Researcher: The target is a DksA/TraR C4-type zinc finger domain-containing protein from Spirochaetota: MDKKLLHQKEENIKNLIEQLRQTNEFLQKETGVIAPSVSLGRVTRMEAIGEKAINEHALSLNIQRINRLENALKRIEQGTYGLCIRCAKEIPEGRLEQVPEALLCVCCAEKKR

The starting binder is an antibody Fv: VH: EVQLVESGGGLVQPGGSLRLSCAASGFTDDSNAMHWVRQAPGKGLEWVAAIGRYNGLTYYADSVKGRFTISADTSKNTAYLQMNSLRAEDTAVYYCSRPLNPEDVMVWGQGTLVTVSS VL: DIQMTQSPSSLSASVGDRVTITCRASQDIFDFLAWYQQKPGKAPKLLIYSADSLESGVPSRFSGSRSGTDFTLTISSLQPEDFATYYCQQALSMAWTFGQGTKVEIK

Modelled complex:
Amino acid sequence: MDKKLLHQKEENIKNLIEQLRQTNEFLQKETGVIAPSVSLGRVTRMEAIGEKAINEHALSLNIQRINRLENALKRIEQGTYGLCIRCAKEIPEGRLEQVPEALLCVCCAEKKR
Amino acid sequence: EVQLVESGGGLVQPGGSLRLSCAASGFTDDSNAMHWVRQAPGKGLEWVAAIGRYNGLTYYADSVKGRFTISADTSKNTAYLQMNSLRAEDTAVYYCSRPLNPEDVMVWGQGTLVTVSS
Amino acid sequence: DIQMTQSPSSLSASVGDRVTITCRASQDIFDFLAWYQQKPGKAPKLLIYSADSLESGVPSRFSGSRSGTDFTLTISSLQPEDFATYYCQQALSMAWTFGQGTKVEIK
Repeated sequence: MDKKLLHQKEENIKNLIEQLRQTNEFLQKETGVIAPSVSLGRVTRMEAIGEKAINEHALSLNIQRINRLENALKRIEQGTYGLCIRCAKEIPEGRLEQVPEALLCVCCAEKKR
Repeated sequence: EVQLVESGGGLVQPGGSLRLSCAASGFTDDSNAMHWVRQAPGKGLEWVAAIGRYNGLTYYADSVKGRFTISADTSKNTAYLQMNSLRAEDTAVYYCSRPLNPEDVMVWGQGTLVTVSS
Repeated sequence: DIQMTQSPSSLSASVGDRVTITCRASQDIFDFLAWYQQKPGKAPKLLIYSADSLESGVPSRFSGSRSGTDFTLTISSLQPEDFATYYCQQALSMAWTFGQGTKVEIK
């Protein structure tokens, strides 16, 4: 992979990690202790509990994705970014555009159970 | 049906050379890597080297860098490990291994013994 | 390098016991972990792949689990044929690393 292109991908990954961290700070504030409003009643409290559960799931998925993106930065530093960890083939550019944290080529990823 | 068979092990003196082969059969895909893993007598498993069969990229453990060379002949479905400047600590059973597609599992050969001794 | 710390180094148990072996990875390896069984003079045999998936033909008393970077192999009811050494292995990088092994001895 070209050195300029690799540097551009590294910066895009760093920016994506920062965006996800900022989103998680927002979600963390939304999932903090929220006193039920006595003016809204029991039904509104159940809606607030449902939103909290959705936000906690989103926070967890973002954390998982951040971990995978950080691994991608390590692979860039190590010189192995964009190579399938199973077969060593280059991961197609189109796949890396959509999923910069991808570890498997399309063939190996489709065989995953 | 799928099989890996190692060969080329034997007794060799320190400083000597030996070439191991790993013949693969029964595999239906062409997008895999080949690995060598060794096990010294009474010891655990130690990864040695890997090769991407079609792009030729090679990877080595620090303990063997500069002394061992992994290669592959895709037309023969065979990987090789050229071992030079052998030391007593290279004494081990050498296994080859690869992922089994499409099932995403690892397949191992039976191993070949390399003894490095005076 | 990704280090795999396996414990215990050995254990003794009776037929029927529940046995637990653990591995810790030095970094996040997601689900790219395998467990192997090895008997003397034989090649390693795959038991578990992708952290918790049972290999075809492996008895259901074997199971794998993951919590973060901690991985566990469990044998729910130890059998005489389970006397062996067990290894974990990370496959996140092309440079595989193995735990040091756990020798399971039957009392």

Where do they meet?

Modeller: Mainly along the target loop from Leu83 to Glu90. The heavy chain touches target Leu83, Arg86, Cys87, Ala88 and Lys89, plus Lys111. The light chain covers target Ile85 and Leu103 and reaches Arg113 and a helix bearing Asn67, Arg68 and Asn71. All structures here are computer models, and the effects on binding are predicted from them, not measured. Binder residues are labelled heavy or light and numbered sequentially along each chain.

Researcher: The starting design is our baseline. What do heavy Ser31→Asp and light Met94→Gln do in round one?

Modeller: The pair ranks lower and is dropped. In CDR-H1, heavy Asp31 adds a salt bridge to target Lys89, which serine only rested against, and touches Cys87. In CDR-L3, light Gln94 trades methionine's packing on target Ile85 for hydrogen bonds to the Cys84 and Ile85 backbone. Losing hydrophobic contact may outweigh these polar gains, but neither mutation is isolated.

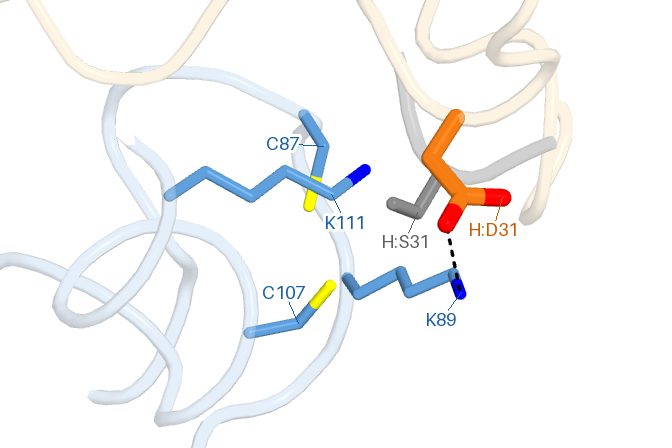
Heavy Ser31→Asp, with the old side chain gray, the new one orange, and target Cys87, Lys89, Cys107 and Lys111 blue. Throughout, dashed lines are the polar contacts of just the one model drawn; the text follows the consensus of the predictions, so the two can differ.

Researcher: Round two combines heavy Pro102→Glu and Val105→Arg with light Phe30→Asp and Phe32→His.

Modeller: Predicted binding is greatly reduced, so the baseline stays. In CDR-H3, heavy Pro102 lay against target Lys111 and heavy Val105 grazed Arg113. The CDR-L1 phenylalanines covered the target helix, Ile85 and Leu103. The variant cannot be placed reliably, so loss of that aromatic cover is only a possible cause.

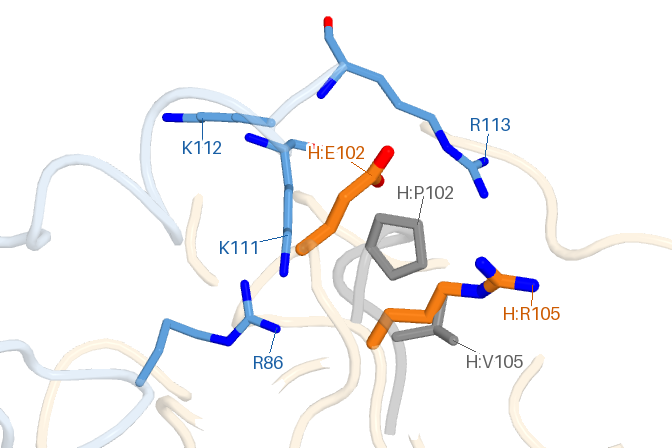
Heavy Pro102→Glu and Val105→Arg, laid onto the earlier design's pose, near target Arg86, Lys111, Lys112 and Arg113.

Researcher: And heavy Leu57→Arg, in CDR-H2, for round three?

Modeller: It comes out ahead in the prediction and becomes the baseline. Arginine's long side chain keeps leucine's contact with target Leu83. Elsewhere, heavy Tyr59 settles against target Ala88, while light Tyr49 loses its hold on target Arg113. These contacts do not clearly explain the gain.

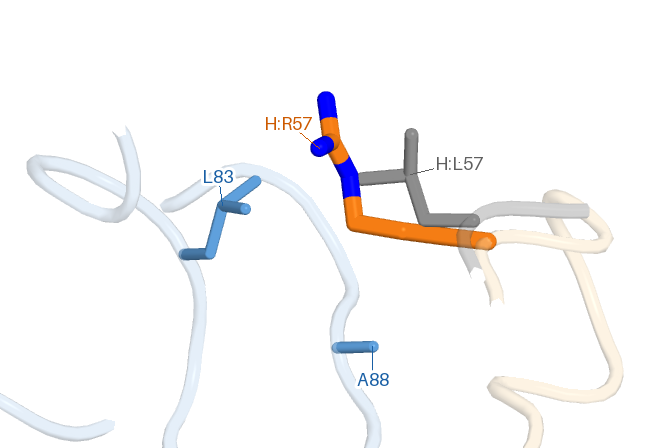
Heavy Leu57→Arg beside target Leu83 and Ala88.

Researcher: Round four stays in that loop, with heavy Asn55→Asp and Tyr59→Leu.

Modeller: The predicted effect is negative, and neither is kept. Heavy Asn55 hydrogen-bonded to the backbone of target Ala88, and heavy Tyr59 leaned on the same residue. Aspartate now only brushes the loop, and leucine finds no lasting contact. Losing an amide donor and a large ring plausibly loosens this patch, although heavy Ala33 gains contact with target Cys87.

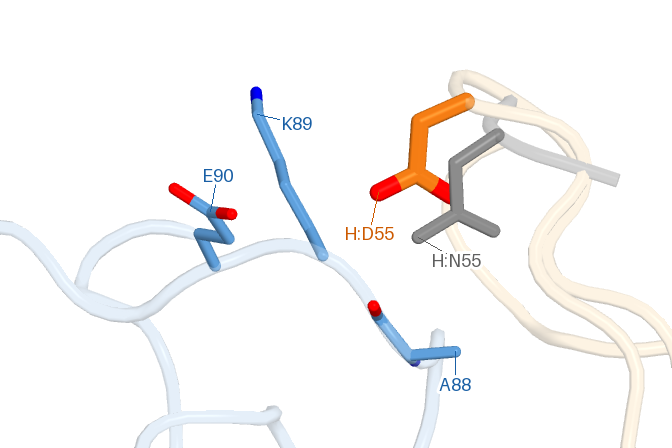
Heavy Asn55→Asp with target Ala88, Lys89 and Glu90.

Researcher: What about heavy Ser31→Leu, Gly52→Leu, Tyr54→Ala and Asp104→Asn in round five?

Modeller: Predicted binding is essentially unchanged, and the baseline stands. Heavy Leu31 loses serine's faint contacts, heavy Leu52 remains marginal, and heavy Ala54 meets target Leu83 where tyrosine met Lys89. In CDR-H3, neutral heavy Asn104 touches target Arg86 without the former salt bridge. The binder also sits differently, which obscures individual effects.

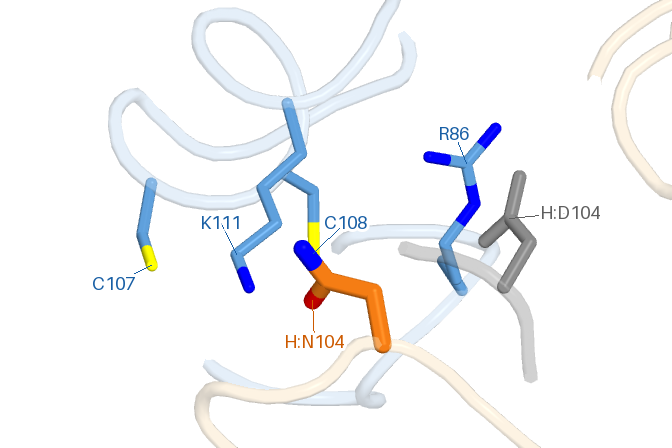
Heavy Asp104→Asn, with the old binder laid onto the new pose, near target Arg86, Cys107, Cys108 and Lys111.

Researcher: Round six pairs heavy Asn101→Asp with light Ser93→Asn.

Modeller: This ranks higher, and both carry forward. In CDR-H3, heavy Asp101 turns a glancing contact with target Lys111 into packing and a salt bridge. In CDR-L3, light Asn93 hydrogen-bonds to target Arg75, where the shorter serine had no stable partner. The light Leu92 backbone also bonds to that arginine, and light Tyr49 regains target Arg113. Both mutations seem suited to this basic surface, so neither gets sole credit.

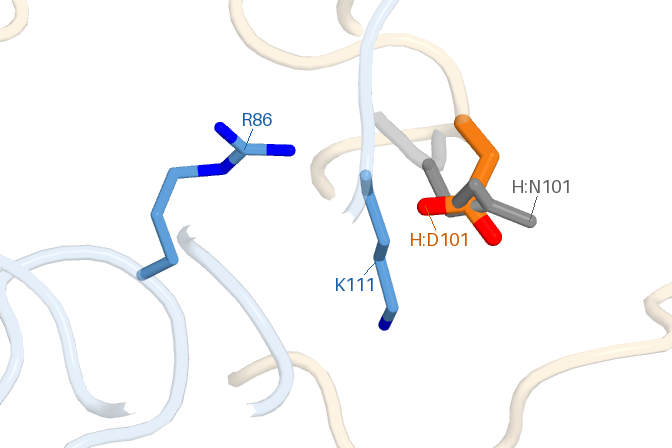
Heavy Asn101→Asp near target Arg86 and Lys111.

Researcher: How do heavy Asn55→Trp and Arg57→Met fare in round seven?

Modeller: They come out far behind in the prediction and are discarded. Heavy Trp55 lies against target Lys89 but gives up the bond to the Ala88 backbone. Heavy Met57 touches target Ala88, whereas this baseline's arginine contacts Leu83 and forms a salt bridge with Glu90. Heavy Tyr54 also loses target Lys89, and contacts with target Arg113 disappear, suggesting a wider disturbance.

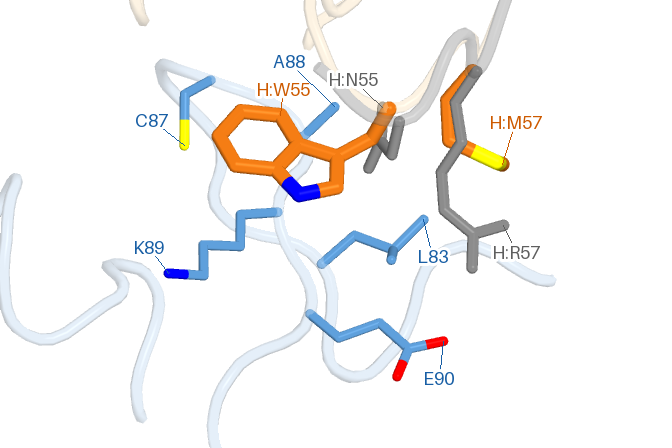
Heavy Arg57→Met and Asn55→Trp with target Leu83, Ala88, Lys89 and Glu90.

Researcher: Round eight brings heavy Ser31→Asp, Asn32→Leu and Leu100→Tyr, plus light Phe32→Tyr.

Modeller: Predicted binding is improved, and all four join the baseline. Heavy Asp31 exchanges serine's hydrogen bond to target Lys111 for a salt bridge with Lys89. Heavy Leu32 packs against target Arg86, which asparagine only skimmed. Heavy Tyr100 just reaches target Lys111, and light Tyr32 preserves the ring contact with target Ile85 and Leu103.

In CDR-H3, heavy Glu103 engages target Arg86 and Lys112, and heavy Asp104 pairs with that lysine, while heavy Asp101 loses target Lys111. Better overall charge pairing may explain the gain, which belongs to the group.

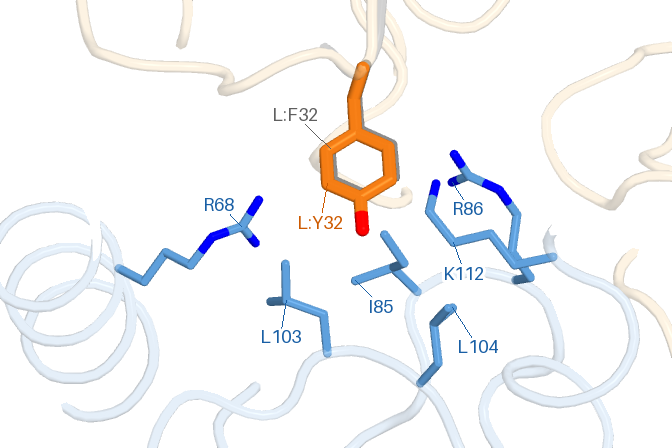
Light Phe32→Tyr among target Ile85, Arg86, Leu103 and Lys112.

Researcher: What does heavy Arg57→Leu do in round nine?

Modeller: It ranks about level, so arginine stays. Leucine keeps the contact with target Leu83 and adds Ala88. Arginine's earlier advantage does not show in this background, suggesting that its charge is dispensable here.

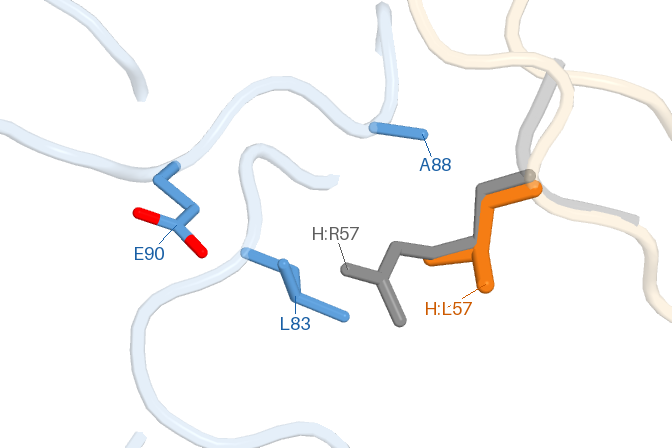
Heavy Arg57→Leu beside target Leu83, Ala88 and Glu90.

Researcher: Round ten has heavy Ala33→Phe, Arg57→Lys and Tyr59→Leu, with light Phe30→Tyr.

Modeller: The set is expected to hurt badly and is not kept. Heavy Ala33 made a backbone-to-backbone hydrogen bond with target Arg86, and the other positions covered target Leu83, Ala88 and the helix. No dependable arrangement emerges for the variant. A phenyl ring might crowd that close backbone approach, but the mutations cannot be separated.

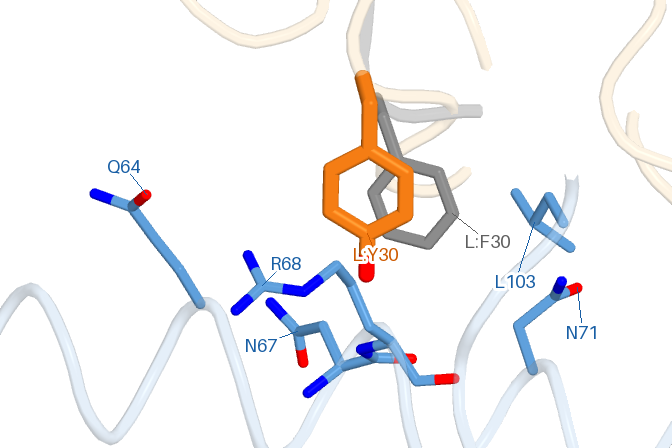
Light Phe30→Tyr with target Asn67, Arg68, Asn71 and Leu103.

Researcher: And heavy Glu103→Asp in round eleven?

Modeller: The predicted effect is neutral, and glutamate remains. The shorter acid keeps its backbone bond to target Arg86 and forms a salt bridge with Lys112, but stops packing against either and loses the bond to the lysine's backbone. Heavy Asp104 loses its salt bridges to both. The neighbouring acids may partly substitute for each other.

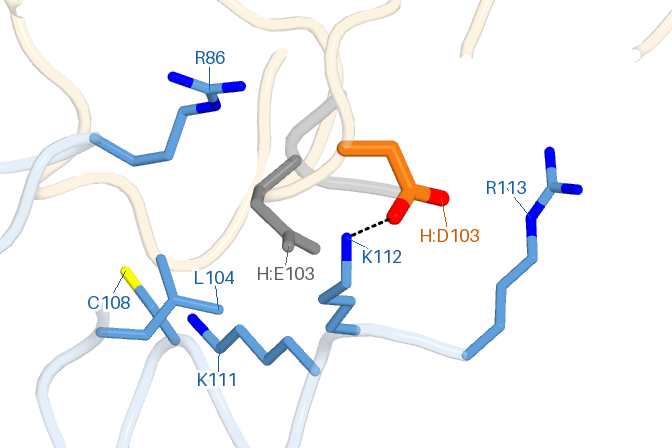
Heavy Glu103→Asp near target Arg86, Lys111 and Lys112.

Researcher: Round twelve is light Met94→Glu.

Modeller: It ranks far lower, so methionine stays. That side chain lay against target Ile85 and Ala88, and with glutamate the complex has no trustworthy pose. Burying a charge against these nonpolar residues would probably be costly. A preference for hydrophobic contact also fits round one, which put glutamine here.

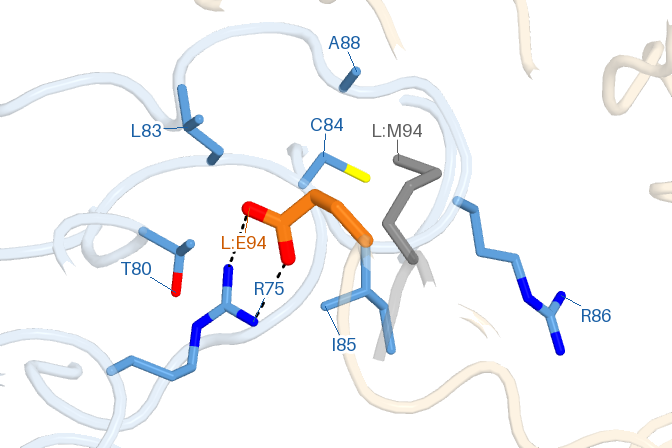
Light Met94→Glu with target Cys84, Ile85, Arg86 and Ala88.

Researcher: What happens with light Tyr32→Lys in round thirteen?

Modeller: Predicted binding is sharply reduced, and tyrosine is retained. Its ring covered target Ile85 and Leu103, while lysine puts a positive charge near target Lys112. Heavy Pro99 and Glu103 also lose their packing. Repulsion and an uncovered hydrophobic patch probably both contribute.

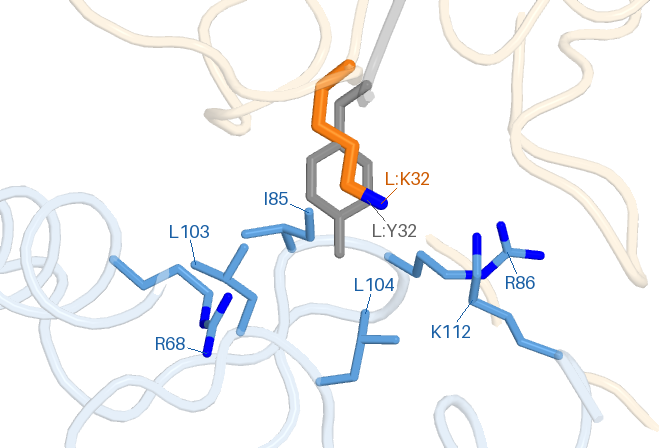
Light Tyr32→Lys among target Ile85, Arg86, Leu103 and Lys112.

Researcher: Round fourteen tries light Phe30→Trp.

Modeller: It comes out behind in the prediction, leaving phenylalanine in place. Tryptophan keeps target Arg68 and Asn71 but swaps Asn67 for Leu103. Light Asp28 trades its hydrogen bond with target Asn67 for a salt bridge to Arg68, and light Arg66 ends up near that same positive residue. The larger ring may shift this edge unfavourably.

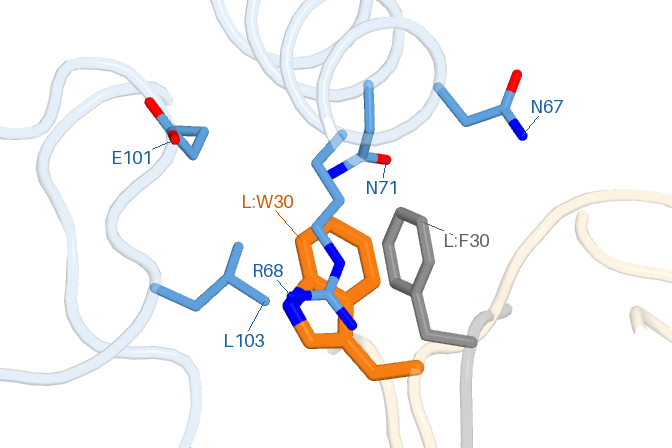
Light Phe30→Trp beside target Asn67, Arg68, Asn71 and Leu103.

Researcher: How about heavy Pro99→Gln and light Ala91→Gln, in the CDR3 loops, for round fifteen?

Modeller: They come out roughly even in the prediction and are not adopted. Heavy Gln99 rests on target Arg86 as proline did. Light Gln91 loses the backbone bond to that arginine and only grazes target Ile85. Heavy Glu103 sheds contacts too, perhaps offset by heavy Pro102 meeting target Lys111 and light Met94 meeting target Arg86.

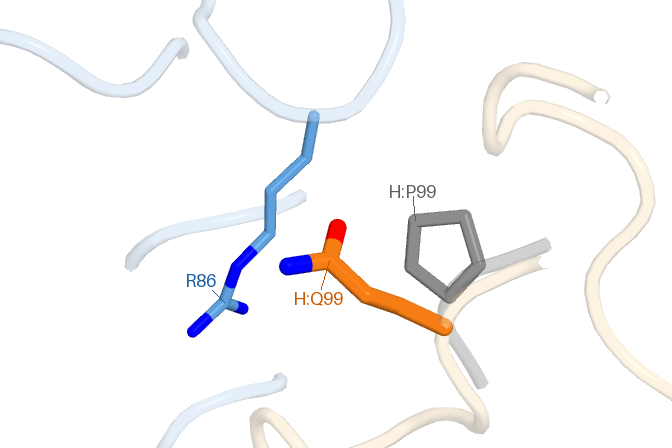
Heavy Pro99→Gln next to target Arg86.

Researcher: Round sixteen is heavy Asn55→Ser.

Modeller: Predicted binding is about unchanged, so asparagine stays. Serine preserves the hydrogen bond to the target Ala88 backbone and adds contact with Lys89. The aspartate and tryptophan variants lacked that bond, which suggests it matters, though each carried another mutation.

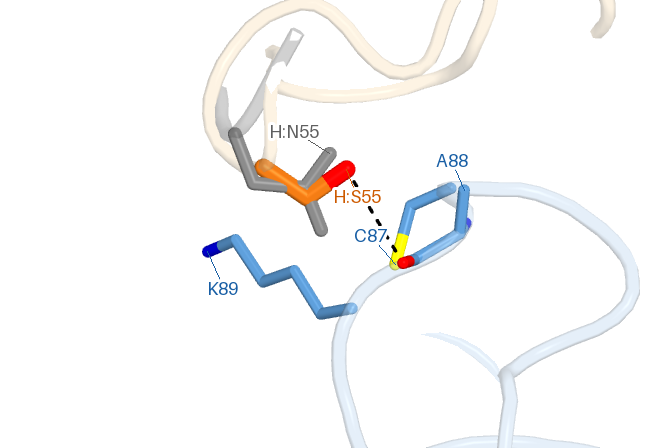
Heavy Asn55→Ser with target Cys87, Ala88 and Lys89.

Researcher: And light Ser50→Glu, in CDR-L2, for round seventeen?

Modeller: It ranks alongside the baseline and is not carried forward. Serine scarcely reached target Lys112, whereas glutamate forms salt bridges with it and Arg86. Heavy Asp101 also regains target Lys111. However, heavy Glu103 loses contacts with target Arg86 and Lys112, so the two glutamates may be competing for partners.

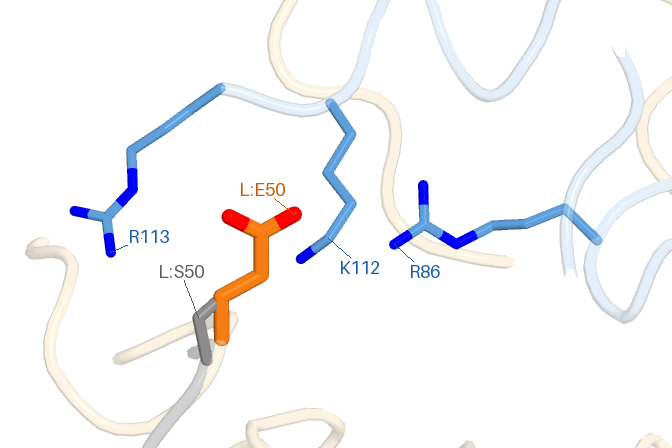
Light Ser50→Glu near target Arg86, Lys112 and Arg113.

Researcher: What does light Ser50→Gly do in round eighteen?

Modeller: It is expected neither to help nor to hurt, and serine remains. The faint contact with target Lys112 disappears, and light Met94 picks up target Arg86. With three such different residues ranking alike, this position appears tolerant.

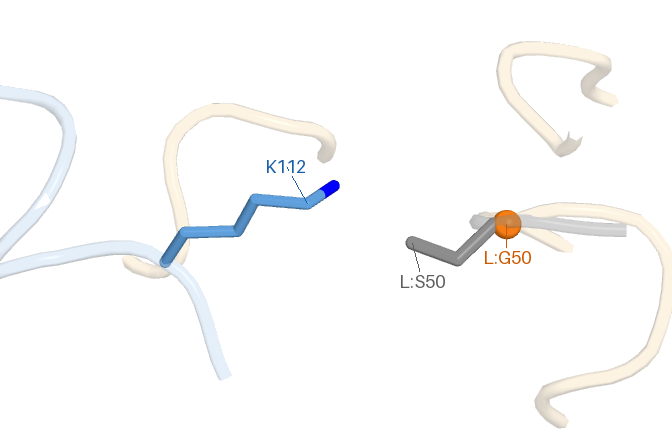
Light Ser50→Gly beside target Lys112.

Researcher: Which design is best overall?

Modeller: The baseline from round eight, which ranks far higher than the start and has a confidently predicted interface. It carries heavy Ser31→Asp, Asn32→Leu, Leu57→Arg, Leu100→Tyr and Asn101→Asp, with light Phe32→Tyr and Ser93→Asn.

Its sequence is: VH: EVQLVESGGGLVQPGGSLRLSCAASGFTDDDLAMHWVRQAPGKGLEWVAAIGRYNGRTYYADSVKGRFTISADTSKNTAYLQMNSLRAEDTAVYYCSRPYDPEDVMVWGQGTLVTVSS VL: DIQMTQSPSSLSASVGDRVTITCRASQDIFDYLAWYQQKPGKAPKLLIYSADSLESGVPSRFSGSRSGTDFTLTISSLQPEDFATYYCQQALNMAWTFGQGTKVEIK

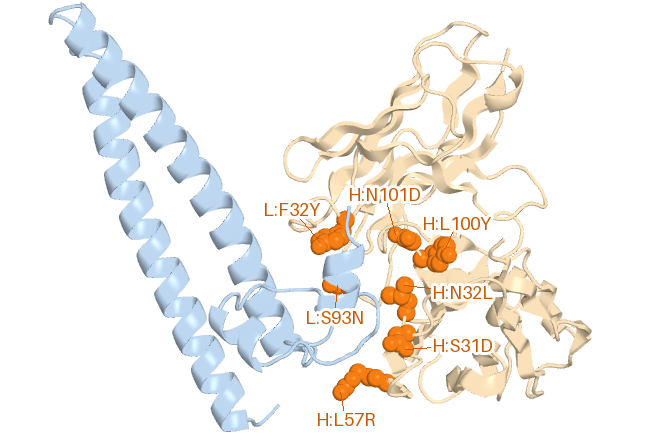
The whole final complex, with the target pale blue, the binder pale orange and side chains that differ from the start as orange spheres.

Researcher: So what does this target want from a binder?

Modeller: The predictions favor hydrophobic cover from the light chain: phenylalanine or tyrosine at light 32 over target Ile85 and Leu103, light Met94 against target Ile85 and Ala88, and light Phe30 on the helix.

Around that patch, they favor acidic and polar partners for the target's basic residues. Heavy Asp29 pairs with target Lys111, heavy Asp31 with target Lys89, heavy Glu103 and Asp104 with target Arg86 and Lys112, and light Asn93 with target Arg75. Along the target loop, they favor a small hydrogen-bond donor at heavy 55 and tyrosine at heavy 59 for Ala88, arginine or leucine at heavy 57 for Leu83, and heavy Leu32, Ala33 and Pro99 around Arg86, though much of this evidence comes from combined mutations.

They argue against lysine at light 32, polar or acidic replacements at light 94, tryptophan at light 30 and, less certainly, bulk at heavy 33 or 55. Extra salt bridges bring no predicted gain when they merely displace existing contacts.